The starting design is an 88-residue minibinder that sits against loops of its target, the protein-methionine-sulfoxide reductase catalytic subunit MsrP from Chromobacterium violaceum.

Target: ANDKPNSLKDITSYNNFYEFGTDKSDPAENAHTLRARPWSVLVDGEVAKPRRFSIEELLKFPLEERVYRLRCVEGWSMVIPWVGFPLASLIKQMNPTSRAKYVAFETLQRPSEMPGQRQAVLDWPYREGLRIDEVMHPLAILAVGLYGNALPNQNGAPIRLVVPWKYGFKSIKSIVRIRLQETMPATSWNMANAHEYGFYSNVNPDVDHPRWSQASERRIGEFFKRKTLPFNGYAEQVAGLYRGMDLRKNF

Starting design: MLEELDRLADAIAEINWMNPDPEVVKAELGEVLSRYPRLVPEELKREILASFDEHAEEFERMGYSRADLKRVFIEALRRYLRERIEAQ

The predicted pose of the binder on its target:
């Protein structure tokens, strides 16, 4: 509501994108090798007809500006003016079957362009997933730009997920595949360390990371910390998706 | 005031950030801040030093370099103090 967007410099120079290195400055330094064009996204699985969309086709969806908070599981945060379209708009076009309960996402695996993939820090390609009702929520978007321009490579060009009520690692970058499926997908951080990273990963100040508190966060560019809000401040809009769930168990 | 802020930022950049003991770095920071009481009154100095502790802990826990700690801390502090000056 009263969040001032972070500067373009903050947004483009402080990133987690391990395909380009594990330091926060590595993506800005190393992402130039990614070729964001030509690009396509395969949408398949529990849909009427699988389809491969070029980035040019995806850019024809009506684009919106969405100024969202981003909260990294590591305790820093930003406010980013994304350009994108509701993920639901794409998913509805695919006519999901009644067996579509989850949606799985996959990042490009191309070590020649993504040099961090040469290191076994994760089981590549990067994978994430959402429950279908989360996918259909109006706040979930596919972002194709920020600050009115195309996504910089280090921010996940040419197209990424943005789910603002979850920790940033759920907002998978540089997507090449979206698969609708009946079962809960395996996801990269959960496979790497299920004790520390669950499937849902909703921002929750009452559920600490095993190695640090989640009660507060550092907004990039601000000297003093802020209190972390449940669901990253989107509780009124999204908490109903989790009615009846134990949110401590389902982290 | 902005000239004085630039001098403060330069002085902070010159302390021995690479010392492995963050308490030594903190003590040097405190000494530098004490030289600029108009920009950094005593109560604000205490808050800045507490923030240094938080930054240092965060960066150590996450495996970030001291060069990154230096850069991020100074940039954030300079921005904060500039905003404080301009609000007056």
């Amino acid at each position: 509501a009263n969040d001032k967007p972070n500067s373009l410099k903050d947004i483009t120079s402080y990133n987690n994108f391990y395909e380009f290195g594990t330091d926060k400055s590595d993506p800005a330094e190393n992402a130039h090798t990614l070729r964001a064009r030509p690009w396509s996204v395969l949408v398949d699985g529990e849909v009427a007809k699988p389809r491969r969309f070029s980035i040019e086709e995806l850019l024809k969806f009506p684009l919106e500006e969405r100024v969202y908070r981003l909260r990294c599981v590591e305790g820093w945060s930003m406010v980013i003016p994304w350009v994108g379209f509701p993920l639901a708009s794409l998913i509805k076009q695919m006519n999901p079957t009644s067996r579509a309960k989850y949606v799985a996402f996959e990042t490009l695996q191309r070590p020649s362009e993504m040099p961090g993939q040469r290191q076994a820090v994760l089981d590549w390609p990067y994978r994430e997933g959402l429950r279908i009702d989360e996918v259909m929520h109006p706040l979930a978007i596919l972002a194709v730009g920020l600050y009115g321009n195309a996504l910089p490579n280090q921010n996940g060009a040419p197209i990424r997920l943005v789910v603002p009520w979850k920790y940033g690692f759920k907002s998978i970058k540089s997507i090449v595949r979206i698969r609708l499926q009946e079962t809960m997908p395996a996801t990269s951080w959960n496979m790497a360390n299920a004790h520390e990273y669950g499937f849902y990963s909703n921002v929750n100040p009452d559920v600490d990371h095993p190695r640090w508190s989640q009660a507060s966060e550092r907004r990039i560019g601000e000297f003093f910390k802020r209190k972390t809000l449940p669901f990253n401040g989107y509780a009124e809009q999204v908490a109903g998706l989790y009615r009846g769930m134990d949110l401590r168990k389902n982290f | 005031m902005l000239e004085e802020l630039d001098r403060l930022a330069d002085a902070i950049a010159e302390i021995n950030w690479m010392n492995p003991d963050p308490e030594v770095v903190k003590a040097e920071l405190g000494e530098v801040l004490s030289r600029y009481p108009r920009l950094v009154p005593e109560e604000l100095k205490r808050e800045i030093l507490a923030s240094f502790d938080e930054h240092a802990e965060e960066f150590e826990r996450m495996g970030y370099s001291r060069a990154d700690l230096k850069r991020v801390f100074i940039e954030a502090l300079r921005r904060y103090l500039r905003e404080r000056i301009e609000a007056q």

Binder helices 3 and 4 gather around the target's aromatic F223 and F224, while glutamates on helix 3 pair with target R218 and K225. All structures and effects of sequence changes are inferred from computer predictions, not measured. Each mutant is made from and compared with the best design so far, called the template, which changes only when a mutant improves on it.

## Mutant 1: position 77

Q: Binder L77, on helix 4, rests against target F223. Is predicted binding better after L to D at position 77, or not?

A: It is worse, and the binder has no reliable placement. A charged carboxylate is probably a poor substitute for leucine beside an aromatic ring.

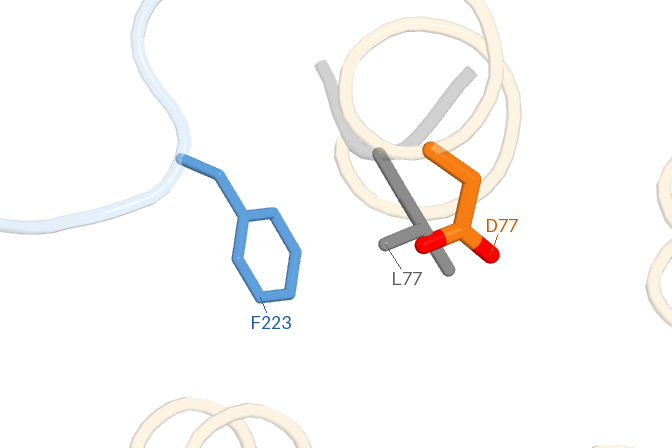
L to D at position 77, overlaid on the template's pose, with the old side chain gray, the new one orange and target F223 blue. These views use one predicted model apiece and draw its polar contacts as dashes; the description keeps to bonds found in a majority of the models.

## Mutant 2: position 55

Q: Binder H55, on helix 3, touches target R218 and F223. Does H to E at position 55 make the binder stick better?

A: No, predicted binding stays roughly where it was. E55 forms a salt bridge with R218 but leaves F223, and binder L44 reaches target F224. Meanwhile, binder E54 loses its bridge to R218, and binder S51 loses its hydrogen bond to F223 and its contact with F224. Gains and losses seem to cancel.

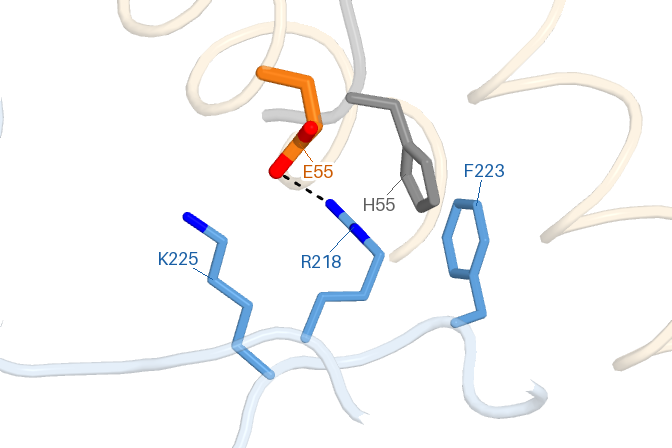
H to E at position 55, with target R218, F223 and K225.

## Mutant 3: positions 61 and 77

Q: Binder R61, on helix 3, lies against target W212, and binder L77 against target F223. With R to K at position 61 and L to E at position 77, is predicted binding increased, decreased or unchanged?

A: Decreased, with the docking left uncertain. Another acid beside F223 is a plausible cause, but the effects of the two replacements cannot be separated.

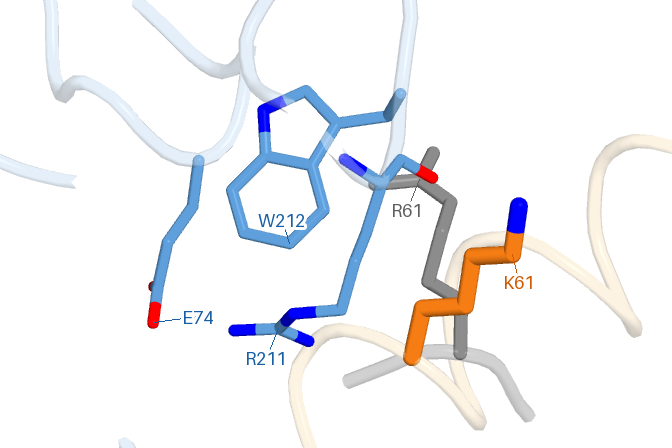
R to K at position 61, overlaid on the template's pose, with target E74, R211 and W212.

## Mutant 4: position 77

Q: Would L to P at position 77, replacing the same leucine beside target F223, be a gain or a loss?

A: A predicted loss, with no dependable bound arrangement. Proline lacks leucine's reach and may also distort helix 4.

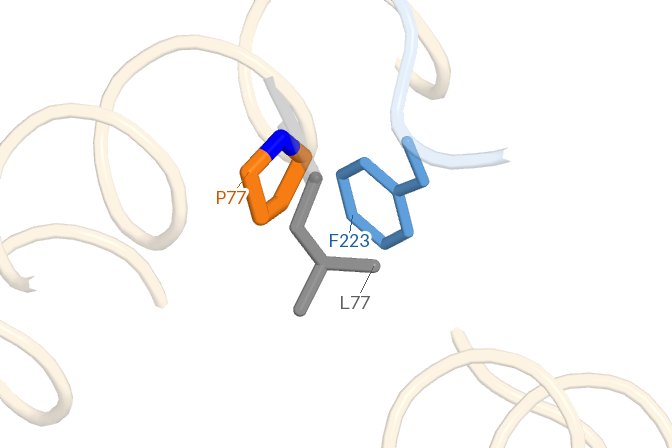
L to P at position 77, with target F223.

## Mutant 5: position 48

Q: Binder I48, on helix 3, also touches target F223. With I to V at position 48, would the binder hold on more firmly?

A: No, it is expected to hold about as firmly as before. Valine still reaches F223, which suggests that a slightly smaller branched hydrophobic side chain suffices.

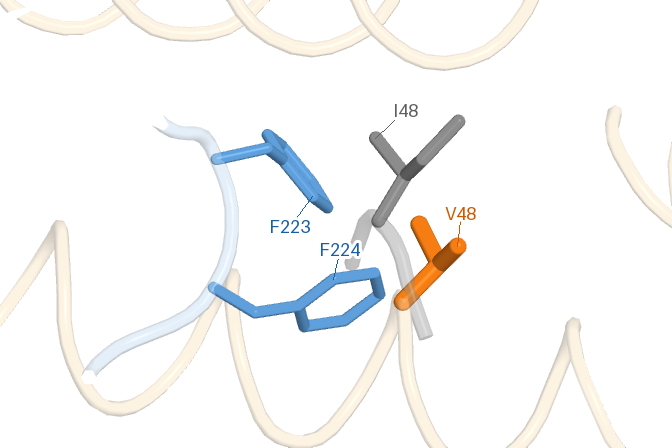
I to V at position 48, with target F223 and F224.

## Mutant 6: position 79

Q: Binder R79, on helix 4, leans on target G221. Is predicted binding better after R to V at position 79?

A: Not better; essentially unchanged. Valine makes no consistent contact with the target, so the arginine's packing appears to add little in this template.

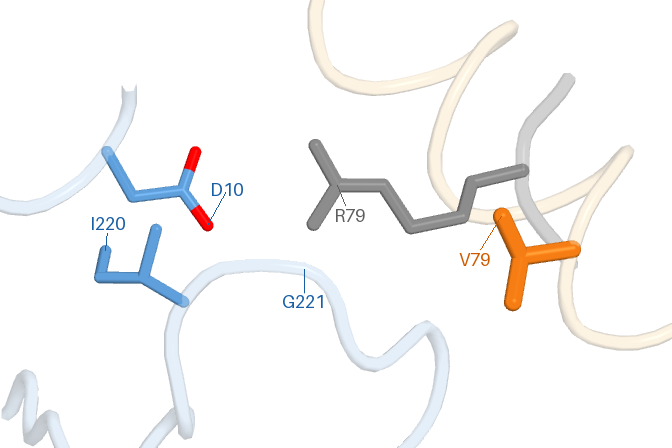
R to V at position 79, with target D10, I220 and G221.

## Mutant 7: position 47

Q: Binder E47, on helix 3, lies alongside target F224. Does E to V at position 47 help the binder stick?

A: No, it makes predicted binding worse and leaves the binder's position in doubt. Valine is more hydrophobic, but it may be too short to reach the ring, and it is less favorable in a helix.

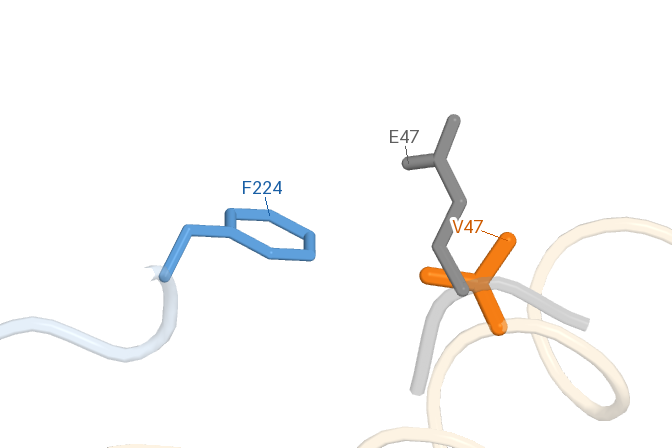
E to V at position 47, with target F224.

## Mutant 8: position 62

Q: Binder M62, on helix 3, contacts target E74. Does M to E at position 62 leave predicted binding increased, decreased or unchanged?

A: Decreased, and no trustworthy complex emerges. The new negative charge probably repels E74, where neutral methionine is tolerated.

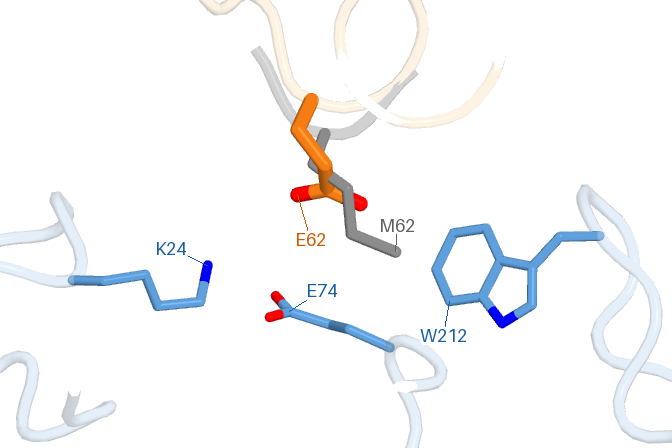
M to E at position 62, with target K24, E74 and W212.

## Mutant 9: position 80

Q: Binder Y80, on helix 4, meets target F223 and F224. Is Y to V at position 80 a gain or a loss?

A: A loss in computed binding, with no clear docking. Valine likely cannot span the two phenylalanines as tyrosine's broad ring does.

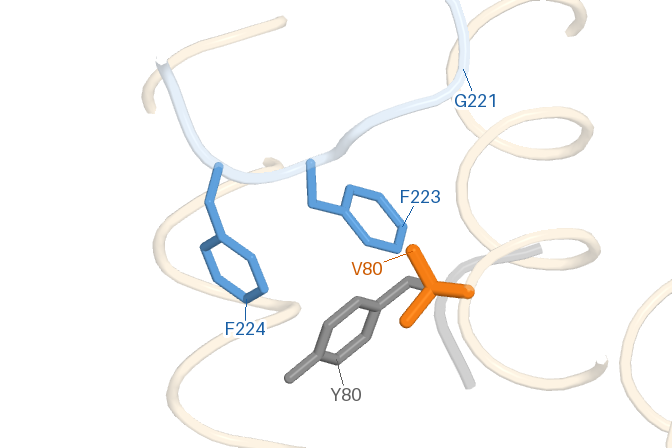
Y to V at position 80, with target G221, F223 and F224.

## Mutant 10: positions 54 and 58

Q: On helix 3, binder E54 forms a salt bridge with target R218, and binder E58 with target R218 and K225. Would E to L at position 54 plus E to V at position 58 give a firmer hold?

A: No, the predicted hold is less firm and the placement unreliable. Nonpolar side chains cannot form those bridges, which probably explains the loss, though neither replacement is tested alone.

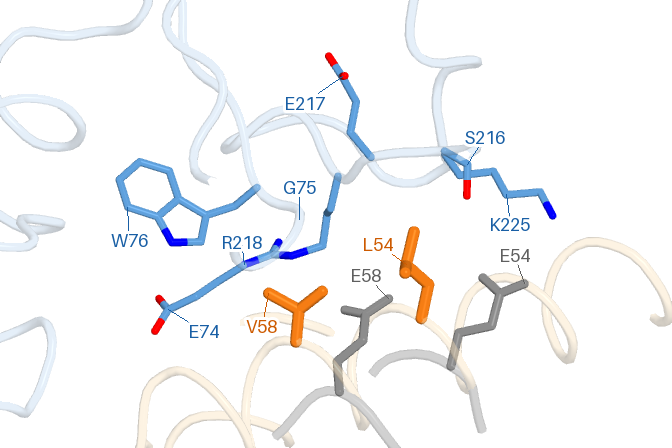
E to L at position 54 and E to V at position 58, with target residues including R218 and K225.

## Mutant 11: position 64

Q: Binder Y64, in a loop, touches and hydrogen-bonds to target K24. Is predicted binding better after Y to R at position 64, or not?

A: Better, yes, and this mutant becomes the template. R64 switches partners, lying against target Y14 and hydrogen-bonding to it. Arginine's long reach and flat, hydrogen-donating tip plausibly suit that tyrosine.

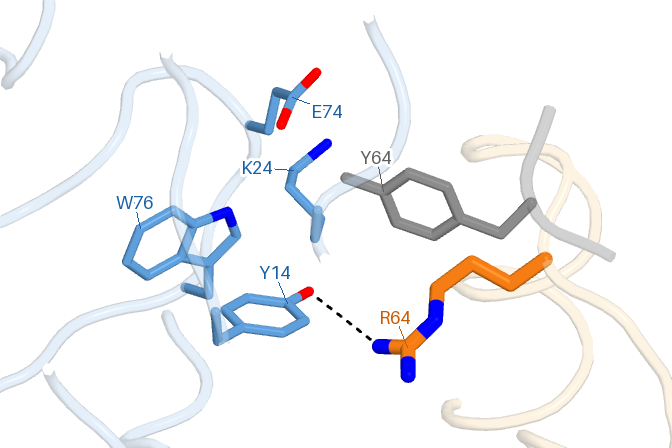
Y to R at position 64, with target Y14, K24, E74 and W76.

## Mutant 12: position 73

Q: Binder F73, on helix 4, presses against target F223. Does F to D at position 73 make the binder stick better?

A: No, predicted binding is far worse, and the binder cannot be placed with any certainty. Trading a ring for a small acid probably disrupts the hydrophobic pocket around F223.

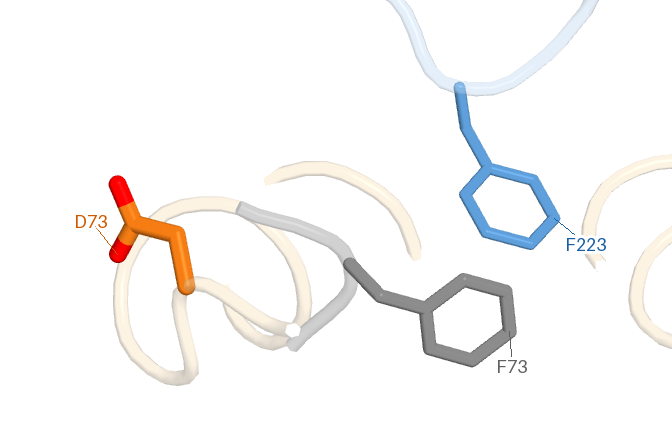
F to D at position 73, overlaid on the template's pose, with target F223.

## Mutant 13: position 76

Q: Binder A76, on helix 4, touches target F223. After A to N at position 76, is predicted binding increased, decreased or unchanged?

A: Increased, so N76 joins R64 in the template. Asparagine keeps the F223 contact and also reaches target G221 and E222. The larger, polar side chain seems to fit more of this loop.

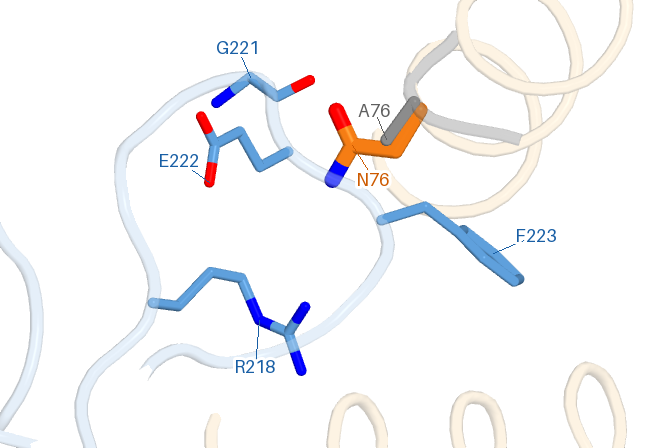
A to N at position 76, with target R218, G221, E222 and F223.

## Mutant 14: position 61

Q: In this template, binder R61 rests on target W212 and hydrogen-bonds to the backbone of target E74. Would R to Q at position 61 be a gain or a loss?

A: A large predicted loss. Q61 only grazes target R211 and W212, and binder R79 loses a hydrogen bond to the backbone of target G221. Binder E58, M62 and R79 gain contacts with target K225, W212 and D10, respectively, without making up the difference. Glutamine is probably too short to do arginine's job.

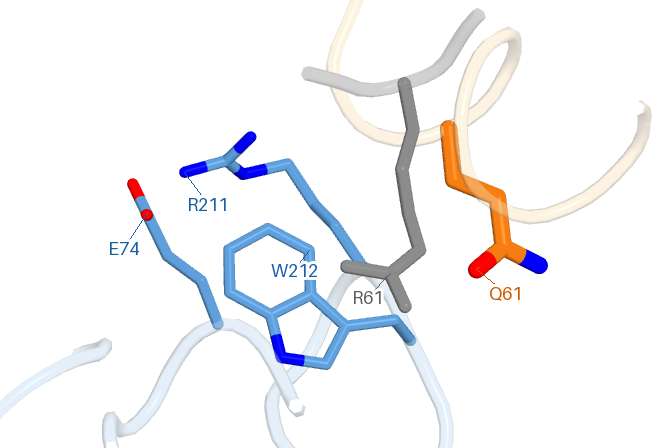
R to Q at position 61, with target E74, R211 and W212.

## Mutant 15: position 61

Q: With R to P at position 61, replacing the same link to target E74 and W212, would the binder hold on more firmly?

A: No, far less firmly in the prediction. The backbone of P61 hydrogen-bonds to target R211. Binder M62 again meets W212, and binder R79 trades its hydrogen bond to target G221 for a salt bridge with target D10. Since glutamine also fares badly, losing arginine's contacts is a likelier explanation than proline's rigidity alone.

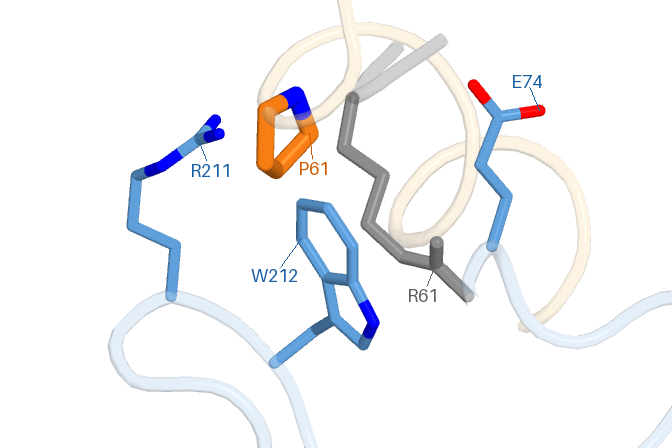
R to P at position 61, with target E74, R211 and W212.

## Mutant 16: positions 18 and 30

Q: Binder M18, in a loop, and G30, on helix 2, make no lasting contact with the target. Is predicted binding better after M to G at position 18 and G to A at position 30?

A: Better, yes, and both enter the template. Neither new residue engages the target, so contacts do not explain the gain. Glycine in a loop and alanine in a helix may favor the fold, but neither can be credited alone.

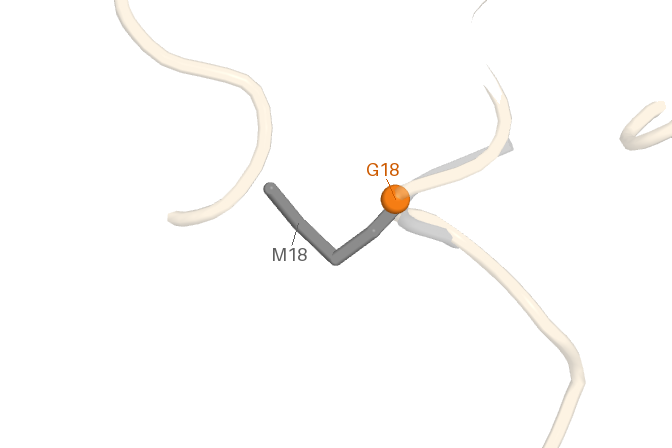
M to G at position 18, with no target residue near enough to show.

## Mutant 17: position 54

Q: Binder E54 pairs with target R218 and now also touches target K225. Does E to W at position 54 improve the binder's grip?

A: No, it makes predicted binding much worse. W54 touches K225 but cannot form a salt bridge with R218, and binder E58 loses its bridge to K225. The bulky, neutral ring seems to upset the charge network.

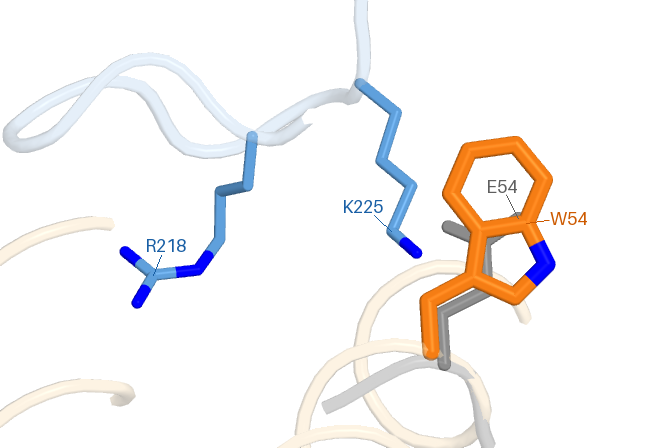
E to W at position 54, with target R218 and K225.

## Mutant 18: position 47

Q: Binder E47 still lies beside target F224. With E to R at position 47, is predicted binding increased, decreased or unchanged?

A: Greatly decreased. R47 also touches F224, so the contacts offer no explanation. Since valine is also unfavorable here, glutamate's negative charge may matter.

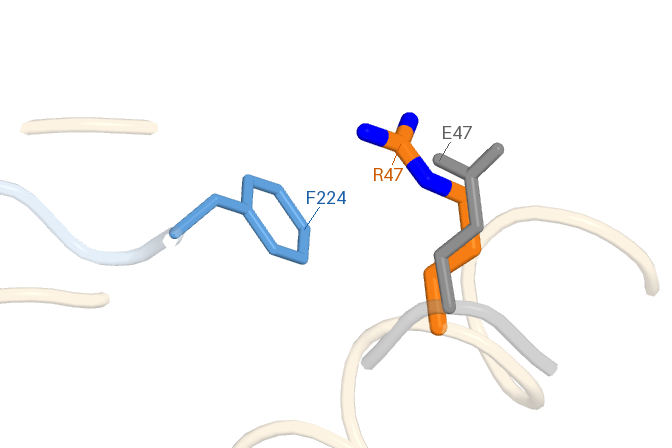
E to R at position 47, with target F224.

## What the predictions favor

The best design is mutant 16, predicted to bind far better than the start. It carries M to G at position 18, G to A at position 30, Y to R at position 64 and A to N at position 76.

Final design: MLEELDRLADAIAEINWGNPDPEVVKAELAEVLSRYPRLVPEELKREILASFDEHAEEFERMGRSRADLKRVFIENLRRYLRERIEAQ

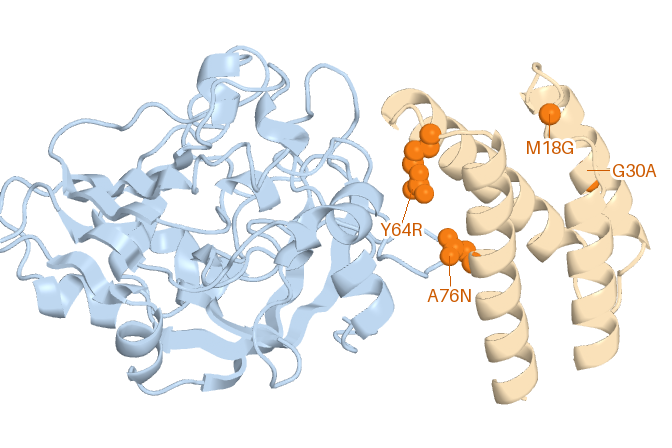
The final complex, with the target pale blue, the binder pale orange and side chains that differ from the start as orange spheres.

The predictions favor a largely hydrophobic pocket around target F223, built from binder F73, L77 and Y80, with isoleucine or valine at position 48. Binder H55 and N76 add polar side chains around it, S51 hydrogen-bonds to the target backbone, and E47 lies beside target F224. Beyond the pocket, they favor glutamates at binder positions 54 and 58 facing target R218 and K225, arginine at 61 for target E74 and W212, and arginine at 64 for target Y14. Away from the interface, binder G18 and A30 are favored as a pair.

In the binder, the predictions argue against acids at positions 62, 73 and 77, proline at 77, a small side chain at 80, and giving up R61, E47 or the acidic pair at 54 and 58.